# Substitutions in a minibinder against holo-[acyl-carrier-protein] synthase

The binder covers a mostly helical surface of bacterial holo-[acyl-carrier-protein] synthase, where arginines surround a patch of aromatic and aliphatic side chains beside a short stretch of strand. All structures and binding effects described here are computed, not measured.

Target sequence: MGIDHCEVERVARTLERFGERFLRRVFTEEEVRYCLRFSSPAERLAARFAAKEATAKALGTGLSHGVGWKMIEVRREKGKEPRLYLSGRAAVIACERGIMRWHLAITHAGGLATAIVIGEGGWNSGSEREPAAKSEEEPTAGS

Starting binder, 71 residues: DEEEEEEADLAIKLLFMSPEEAISYLARVIKEGKYKITPAVLWELLKVVGPLSPEEGERAIERVLERAKRQ

Structure prediction before any mutation:
């Protein structure tokens, strides 16, 4: 699990001073495109920044061990909850640690953006314990 | 150029830090010598952490440089 927060005003100042150098180092083109549709993008950028940091904490690496900012992407479709997409080294490490599914919650209020990230395990393909009968059940997709 | 990219990297890391953490971090960076950080660059980086009066900025720069010498 990872939790982090980010001051929206700091992100606004960083965007003001560093502009595209900040954006292209931290965010994917898709993230930038989504956030810049709003008149004040700093809140949504800060939320994604916090989500990337929280994800890196959940991986146990931080933004190190070859895990880069853009390898942790927040995507949001209209009317749906935001979701994490991992790529590159971040995806490899998640797989090695048995993380099969990600849960993300983000919010921004009171000048802070906050993200909570939970990595859910399900990696058991190497277990040679007696194979369980599949019908135990509940293949409910879901959630 | 390459130095501008390094400045952006430092600014991004400062987004996670309290003012005290930022001072300690920047002092370590200066002592390790991985980046060339002038007082002018240090000023720009410290502005990321929070709004600073000129007096507060000068004090913060002094604290960073003094800490880099003692480490």
């Amino acid at each position: 699990m990872g939790i982090d927060h980010c001051e929206v005003e700091r992100v606004a100042r960083t965007l003001e001073r560093f502009g595209e150098r900040f954006l292209r180092r931290v965010f994917t083109e898709e993230e930038v495109r989504y956030c810049l549709r709003f008149s004040s993008p700093a809140e949504r950028l800060a939320a994604r920044f916090a989500a990337k940091e929280a994800t890196a904490k959940a991986l146990g690496t931080g933004l190190s061990h070859g895990v880069g900012w853009k390898m942790i992407e927040v995507r949001r479709e209209k009317g749906k909850e935001p979701r994490l997409y991992l790529s590159g080294r971040a995806a490899v490490i998640a797989c090695e640690r048995g993380i099969m599914r990600w849960h993300l919650a983000i919010t921004h209020a009171g000048g802070l953006a906050t993200a909570i990230v939970i990595g859910e395990g399900g990696w058991n393909s190497g277990s040679e314990r007696e194979p369980a009968a599949k019908s135990e059940e509940e293949p409910t997709a879901g959630s | 150029d390459e130095e501008e990219e390094e400045e952006a990297d430092l600014a991004i890391k400062l987004l996670f830090m309290s003012p005290e953490e930022a001072i300690s971090y920047l002092a370590r960076v200066i002592k390790e010598g991985k980046y060339k950080i002038t007082p002018a660059v240090l000023w720009e980086l410290l502005k990321v952490v929070g709004p600073l009066s000129p007096e507060e900025g000068e004090r913060a720069i002094e604290r960073v440089l003094e800490r880099a010498k003692r480490q």

The binder meets this surface with its first and third helices and the loop after the first. Each variant is made from, and compared with, the best design so far, called the incumbent.

## Met17→Arg

Binder Met17, in the loop after helix 1, hydrogen-bonds through its backbone to target Arg10. Once arginine is introduced, predicted binding is about the same, and the incumbent stays. The bond persists, presumably because it needs no particular side chain, and binder Glu4 gains a salt bridge to target Arg21.

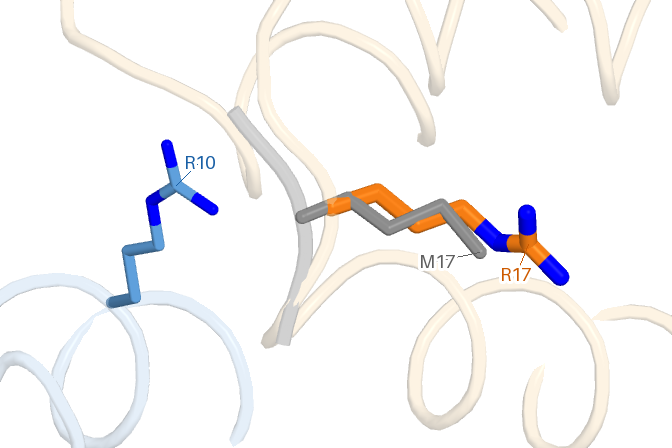
Met17→Arg beside target Arg10, with the old side chain gray, the new one orange and target residues blue. These views use one predicted model apiece and draw its polar contacts as dashes; the text follows the consensus of the predictions, so the two can differ.

## Ala8→Tyr

Binder Ala8, in helix 1, rests against target Arg21. With tyrosine here, the variant is predicted to be a looser binder than the incumbent and is dropped. No reliable pose emerges, which suggests too little room for a ring.

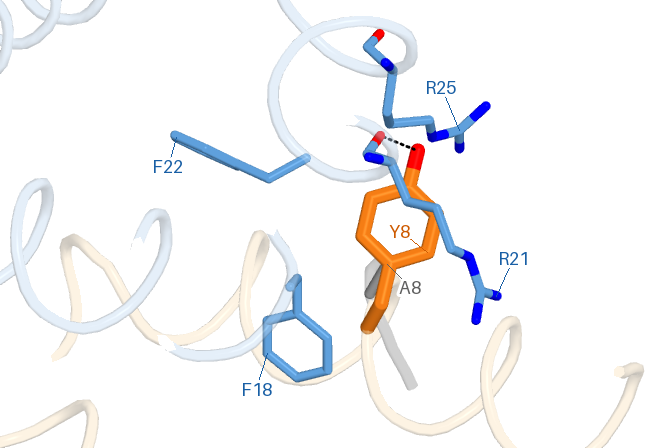
Ala8→Tyr with target Phe18, Arg21, Phe22 and Arg25.

## Ala11→Leu, Leu15→Met and Leu45→Glu

In helix 1, Ala11 lies against target Phe18, and Leu15 against target Arg10, Val11, Phe22 and Phe49. Leu45, in helix 3, grazes target Phe18. Following these substitutions, the binder is expected to bind less tightly, and none is kept. Its placement becomes uncertain. Crowding or a charge near Phe18 could be responsible, but the effects cannot be separated.

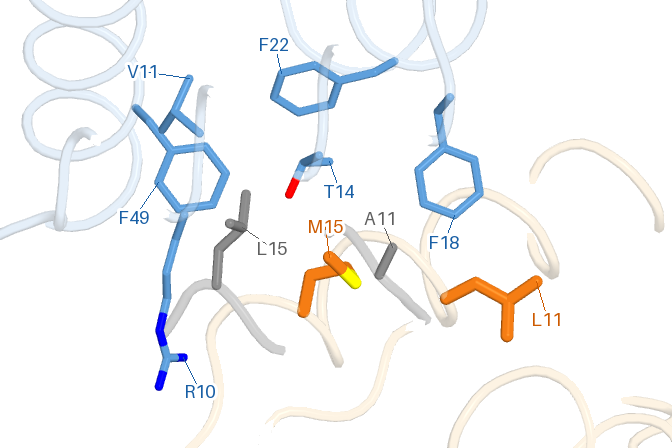
Leu15→Met and Ala11→Leu with target Arg10, Val11, Thr14, Phe18, Phe22 and Phe49.

## Leu14→Ser

Leu14, in helix 1, makes a backbone hydrogen bond to target Arg10. The change to serine seems to hurt predicted binding and is discarded. The complex has no dependable pose. Serine could form the same bond, so the cost may lie in weaker helix formation or lost packing within the binder.

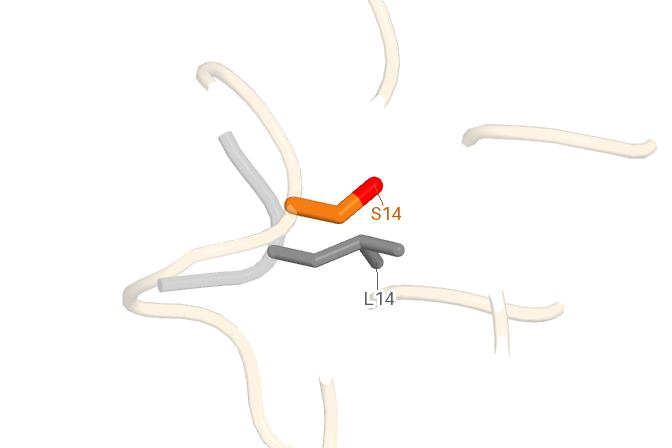
Leu14→Ser, with no target residue near enough to draw.

## Ala11→Gly

The methyl group of binder Ala11 contacts target Phe18. The glycine variant's modelled grip is looser than before, so alanine stays. No convincing pose is found, plausibly because glycine both removes that contact and makes the helix more flexible.

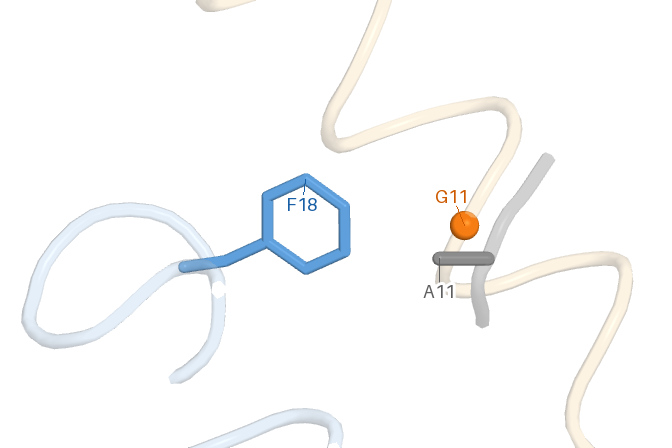
Ala11→Gly beside target Phe18.

## Glu5→Asp, Val48→Ile and Pro51→Gln

Glu5, in helix 1, lies against target Arg25 and forms a salt bridge with it. Val48, in helix 3, hydrogen-bonds through its backbone to target Arg13, which the loop residue Pro51 brushes. Once all three are replaced, the design is predicted to bind more tightly and becomes the incumbent.

Asp5 pairs with target Arg21, Arg24 and Arg25. Ile48 keeps the backbone bond, and Gln51 only skims target Glu9 and Arg13. Binder Glu7 and Ala8 now contact target Phe18, and Glu7 also pairs with target Arg17. An acid well placed among arginines is a plausible explanation, although no substitution is tested alone.

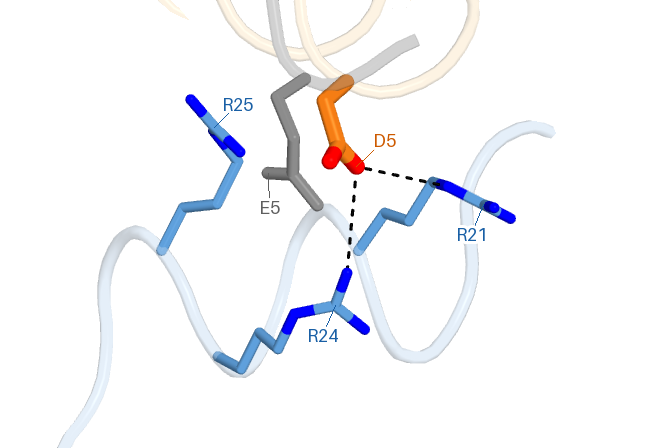
Glu5→Asp with target Arg21, Arg24 and Arg25.

## Phe16→Asn

Phe16, just beyond helix 1, sits against target Phe49, Glu53 and Trp69. With asparagine here, the variant is a tighter predicted binder and replaces the incumbent. Asn16 gives up the aromatic packing and hydrogen-bonds to target Glu53. That carboxylate is probably better served by a donor than by a neighboring nonpolar ring.

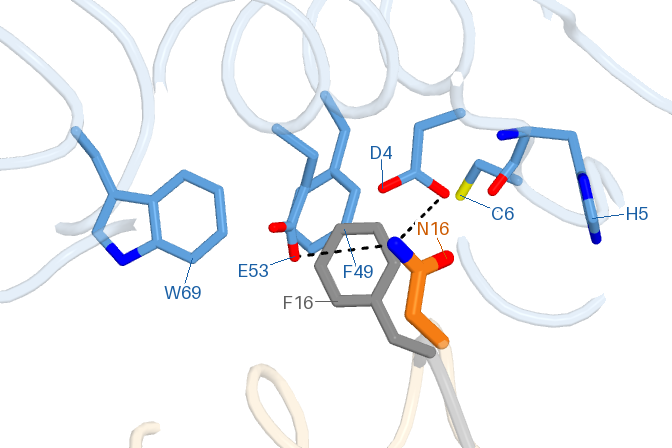
Phe16→Asn with target Asp4, His5, Cys6, Phe49, Glu53 and Trp69.

## Ile12→Val

Ile12, in helix 1, nestles among target Phe22, Arg25, Val26, Phe49 and Trp69. Following the change to valine, the binder is expected to bind less tightly, and isoleucine is retained.

Val12 no longer reaches target Arg25. Binder Asp5 loses its salt bridge to that arginine, Ala8 leaves target Phe18, and binder Glu7 switches from target Arg17 to Arg21. The shorter side chain apparently underfills the site and lets the helix shift.

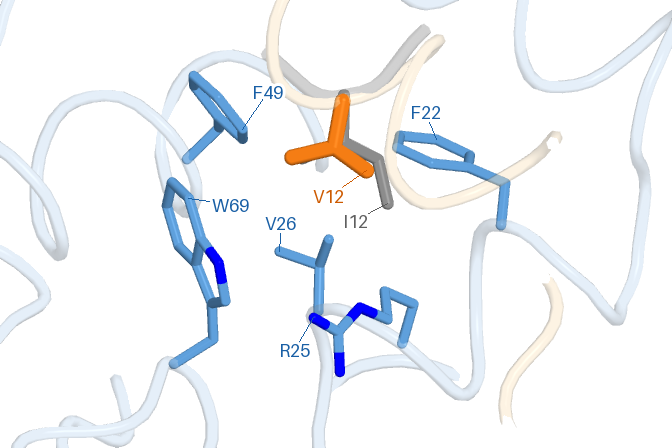
Ile12→Val with target Phe22, Arg25, Val26, Phe49 and Trp69.

## Leu15→Glu

Binder Leu15 contacts target Arg10, Val11, Phe22 and Phe49, and its backbone hydrogen-bonds to Arg10. Glutamate seems to hurt predicted binding severely and is rejected. No credible pose remains. Burying a charge in this nonpolar patch likely costs more than the nearby arginine can repay.

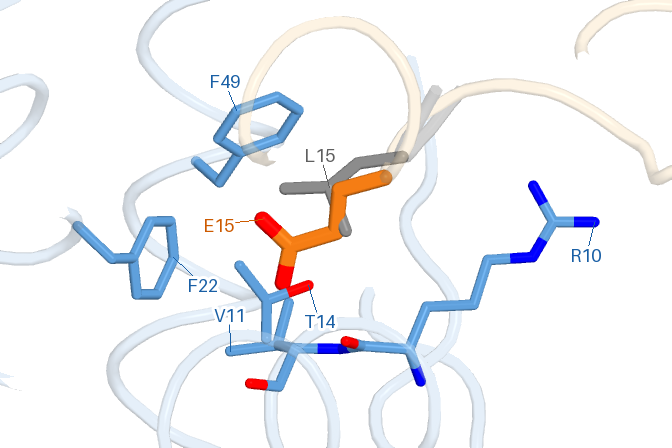
Leu15→Glu, laid onto the earlier design's pose, with target Arg10, Val11, Thr14, Phe22 and Phe49.

## Glu7→Arg

Binder Glu7, in helix 1, forms a salt bridge with target Arg17 and leans on target Phe18. The arginine variant's computed grip is tighter than before, and it becomes the incumbent. The new side chain still contacts Phe18 but puts a like charge near Arg17. The contacts do not readily explain the gain, though packing on the ring may matter more than charge.

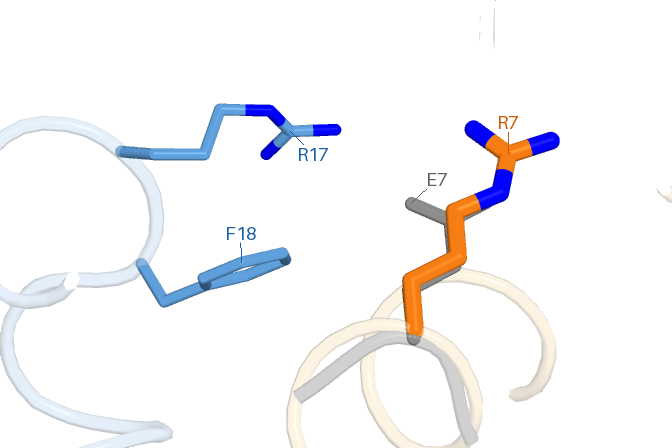
Glu7→Arg with target Arg17 and Phe18.

## Leu14→Met

Binder Leu14 still offers only its backbone hydrogen bond to target Arg10. Once methionine is introduced, the design becomes a tighter predicted binder and is carried forward.

Met14 itself scarcely touches Arg10. However, binder Leu15 now reaches target Thr14, while Asn16 hydrogen-bonds to the backbone of target His5 and contacts Cys6. The benefit appears indirect: methionine, unlike serine, keeps a large, helix-favoring side chain, and its flexibility may let its neighbors settle.

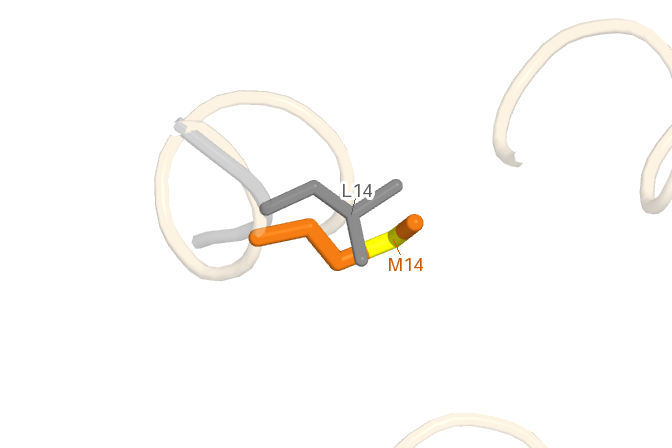
Leu14→Met, with no target residue within drawing range.

## Arg7→Tyr, Ile37→Leu and Lys47→Arg

Binder Arg7 lies on target Phe18, near Arg17. The loop residue Ile37 has no consistent target contact, and Lys47, in helix 3, makes a backbone hydrogen bond to target Arg13. Evaluated together, these substitutions give a tighter predicted binder, which takes over as incumbent.

Tyr7 keeps the Phe18 contact without the like charge, Leu37 makes no lasting contact, and Arg47 preserves the backbone bond. Position 7 shows the clearest chemical change, but this variant alone cannot assign credit.

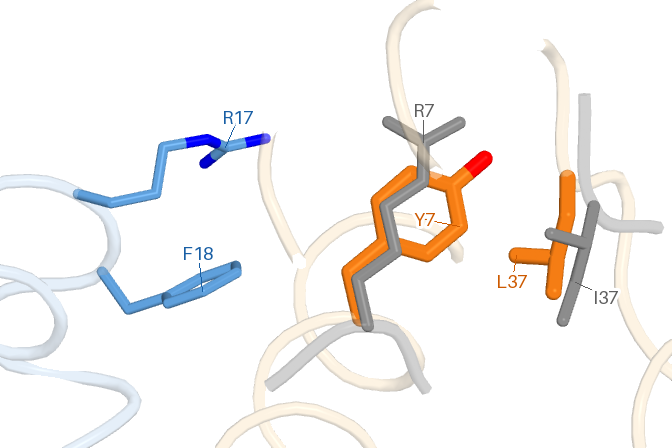
Arg7→Tyr and Ile37→Leu with target Arg17 and Phe18.

## Tyr7→Arg

Binder Tyr7 packs against target Phe18. Following its return to arginine, the binder is expected to bind less tightly, so tyrosine stays. The like charge near target Arg17 reappears, and a new hydrogen bond from binder Asn16 to target Asp4 does not compensate. This reversal isolates position 7, where a neutral ring seems to suit Phe18 while avoiding repulsion.

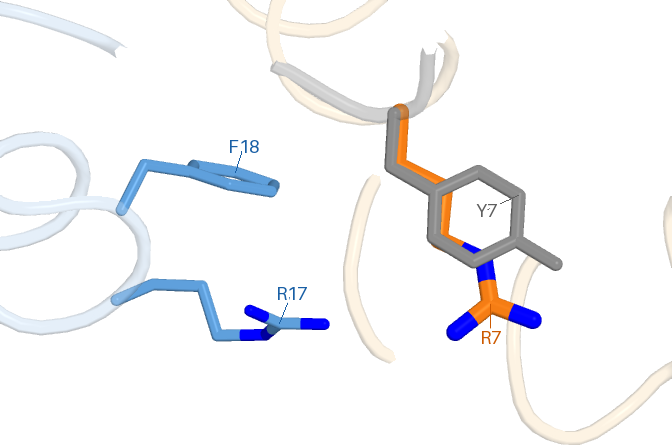
Tyr7→Arg with target Arg17 and Phe18.

## Gly50→Pro

Gly50, in the loop after helix 3, lightly touches target Arg13. Proline seems to hurt modelled binding and is not adopted. Pro50 contacts target Arg10, but binder Val49 stops packing on that residue, and Ile48 loses its backbone bond to Arg13. The rigid ring probably distorts the end of the helix.

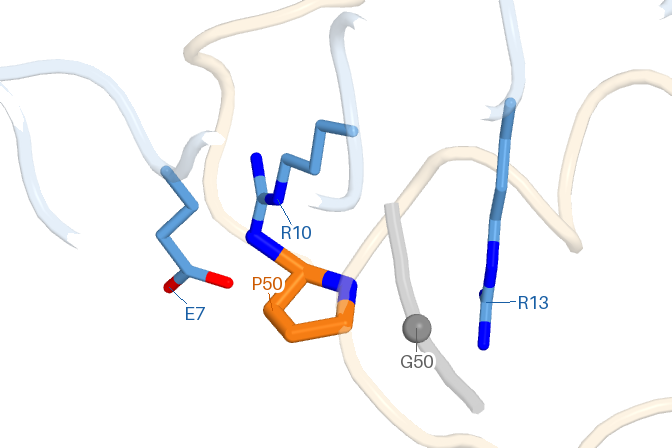
Gly50→Pro with target Glu7, Arg10 and Arg13.

## Tyr7→Arg, Ser24→Ala and Gly50→Pro

Binder Tyr7 contacts target Phe18, Gly50 grazes target Arg13, and Ser24, in helix 2, has no persistent target contact. This variant's predicted grip is far looser than before, and the incumbent stands.

Arg7 again sits near target Arg17, while binder Arg47 loses its bond to target Arg13 and Val49 its packing on Arg10. New contacts from Ile48 to target Arg13 and Arg17, and from Gln51 to Arg13, do not offset this. The substitutions at 7 and 50 are each unfavorable alone and likely add up; the share of Ala24 is unknown.

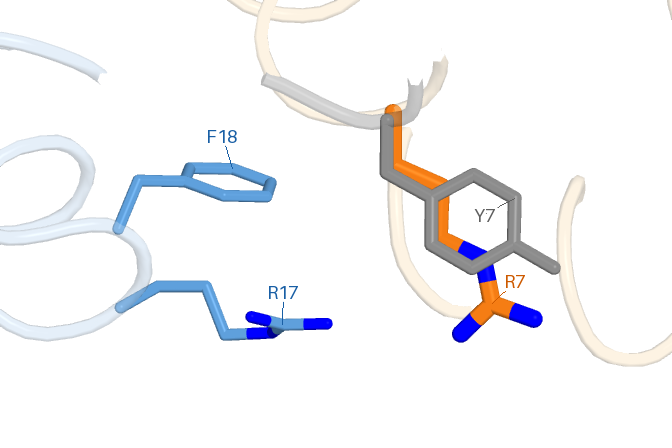
Tyr7→Arg with target Arg17 and Phe18.

## Tyr25→Phe, Gly50→Pro and Gln51→Gly

Tyr25, in helix 2, makes no regular target contact, while Gly50 and Gln51 skim target Arg13. Once these substitutions are introduced, the design becomes a far weaker predicted binder and is set aside.

Pro50 meets target Arg10, and binder Val49 loses its backbone bond to that arginine. Further away, Leu15 stops packing on target Thr14, and Asn16 on Glu53. Proline probably contributes again, but any added cost cannot be divided between Phe25 and Gly51, neither of which steadily touches the target.

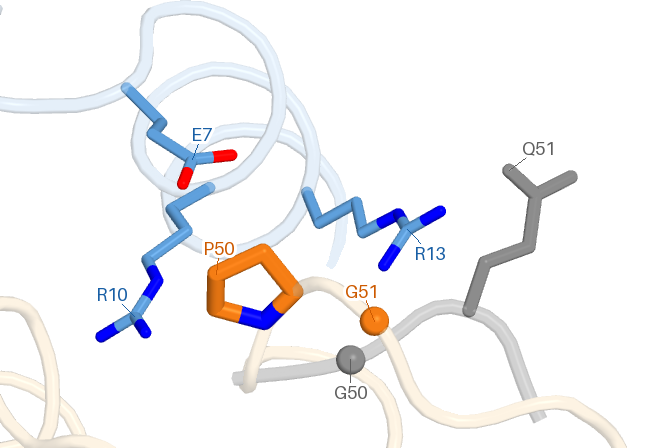
Gly50→Pro and Gln51→Gly with target Glu7, Arg10 and Arg13.

## Ile48→Leu

The backbone of binder Ile48 hydrogen-bonds to target Arg13. With leucine here, the variant is predicted to bind about as tightly as the incumbent, which is kept. Leu48 retains the bond and adds packing on Arg13, suggesting that the backbone matters more than the exact aliphatic shape.

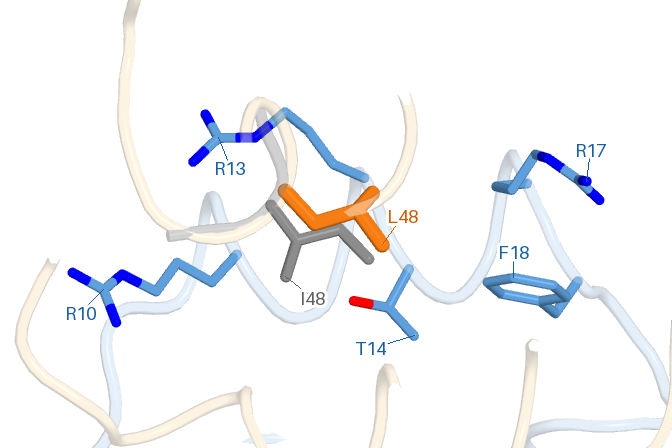
Ile48→Leu with target Arg10, Arg13, Thr14, Arg17 and Phe18.

## The final design and the target's preferences

The best design carries Glu5→Asp, Glu7→Tyr, Leu14→Met, Phe16→Asn, Ile37→Leu, Lys47→Arg, Val48→Ile and Pro51→Gln. It is predicted to bind far better than the start, with a confidently modelled interface.

Final binder: DEEEDEYADLAIKMLNMSPEEAISYLARVIKEGKYKLTPAVLWELLRIVGQLSPEEGERAIERVLERAKRQ

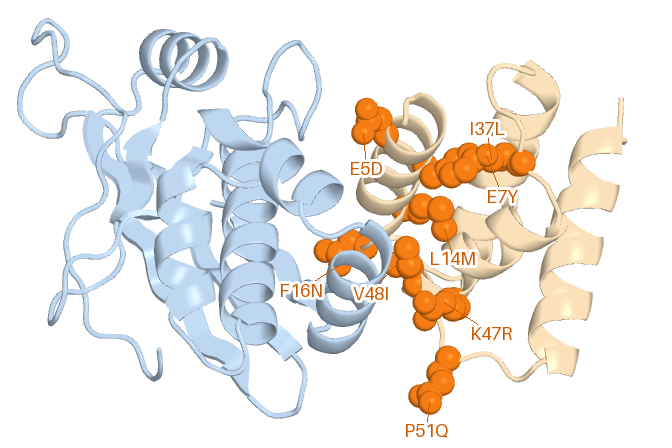
The final complex, with the target pale blue, the binder pale orange and side chains that differ from the start as orange spheres.

The predictions favor a nonpolar core on helix 1, with binder Ile12 and Leu15 filling the patch around target Phe22, Phe49 and Trp69. Near target Phe18, they favor alanines at binder positions 8 and 11 and a neutral aromatic at 7. Methionine is preferred at 14, and a small hydrogen-bond donor at 16, facing target Glu53 and the His5 backbone.

Around this core, binder Glu4, Asp5, Asp9 and Glu44 supply acids for target Arg17, Arg21, Arg24 and Arg25. Target Arg10 and Arg13 are held largely by the binder's backbone at 15, 17 and 47 to 49, with some side-chain latitude at 17 and 48. The predictions disfavor a bulky ring at 8, glycine at 11, a shorter side chain at 12, serine at 14, an acid at 15 and proline at 50.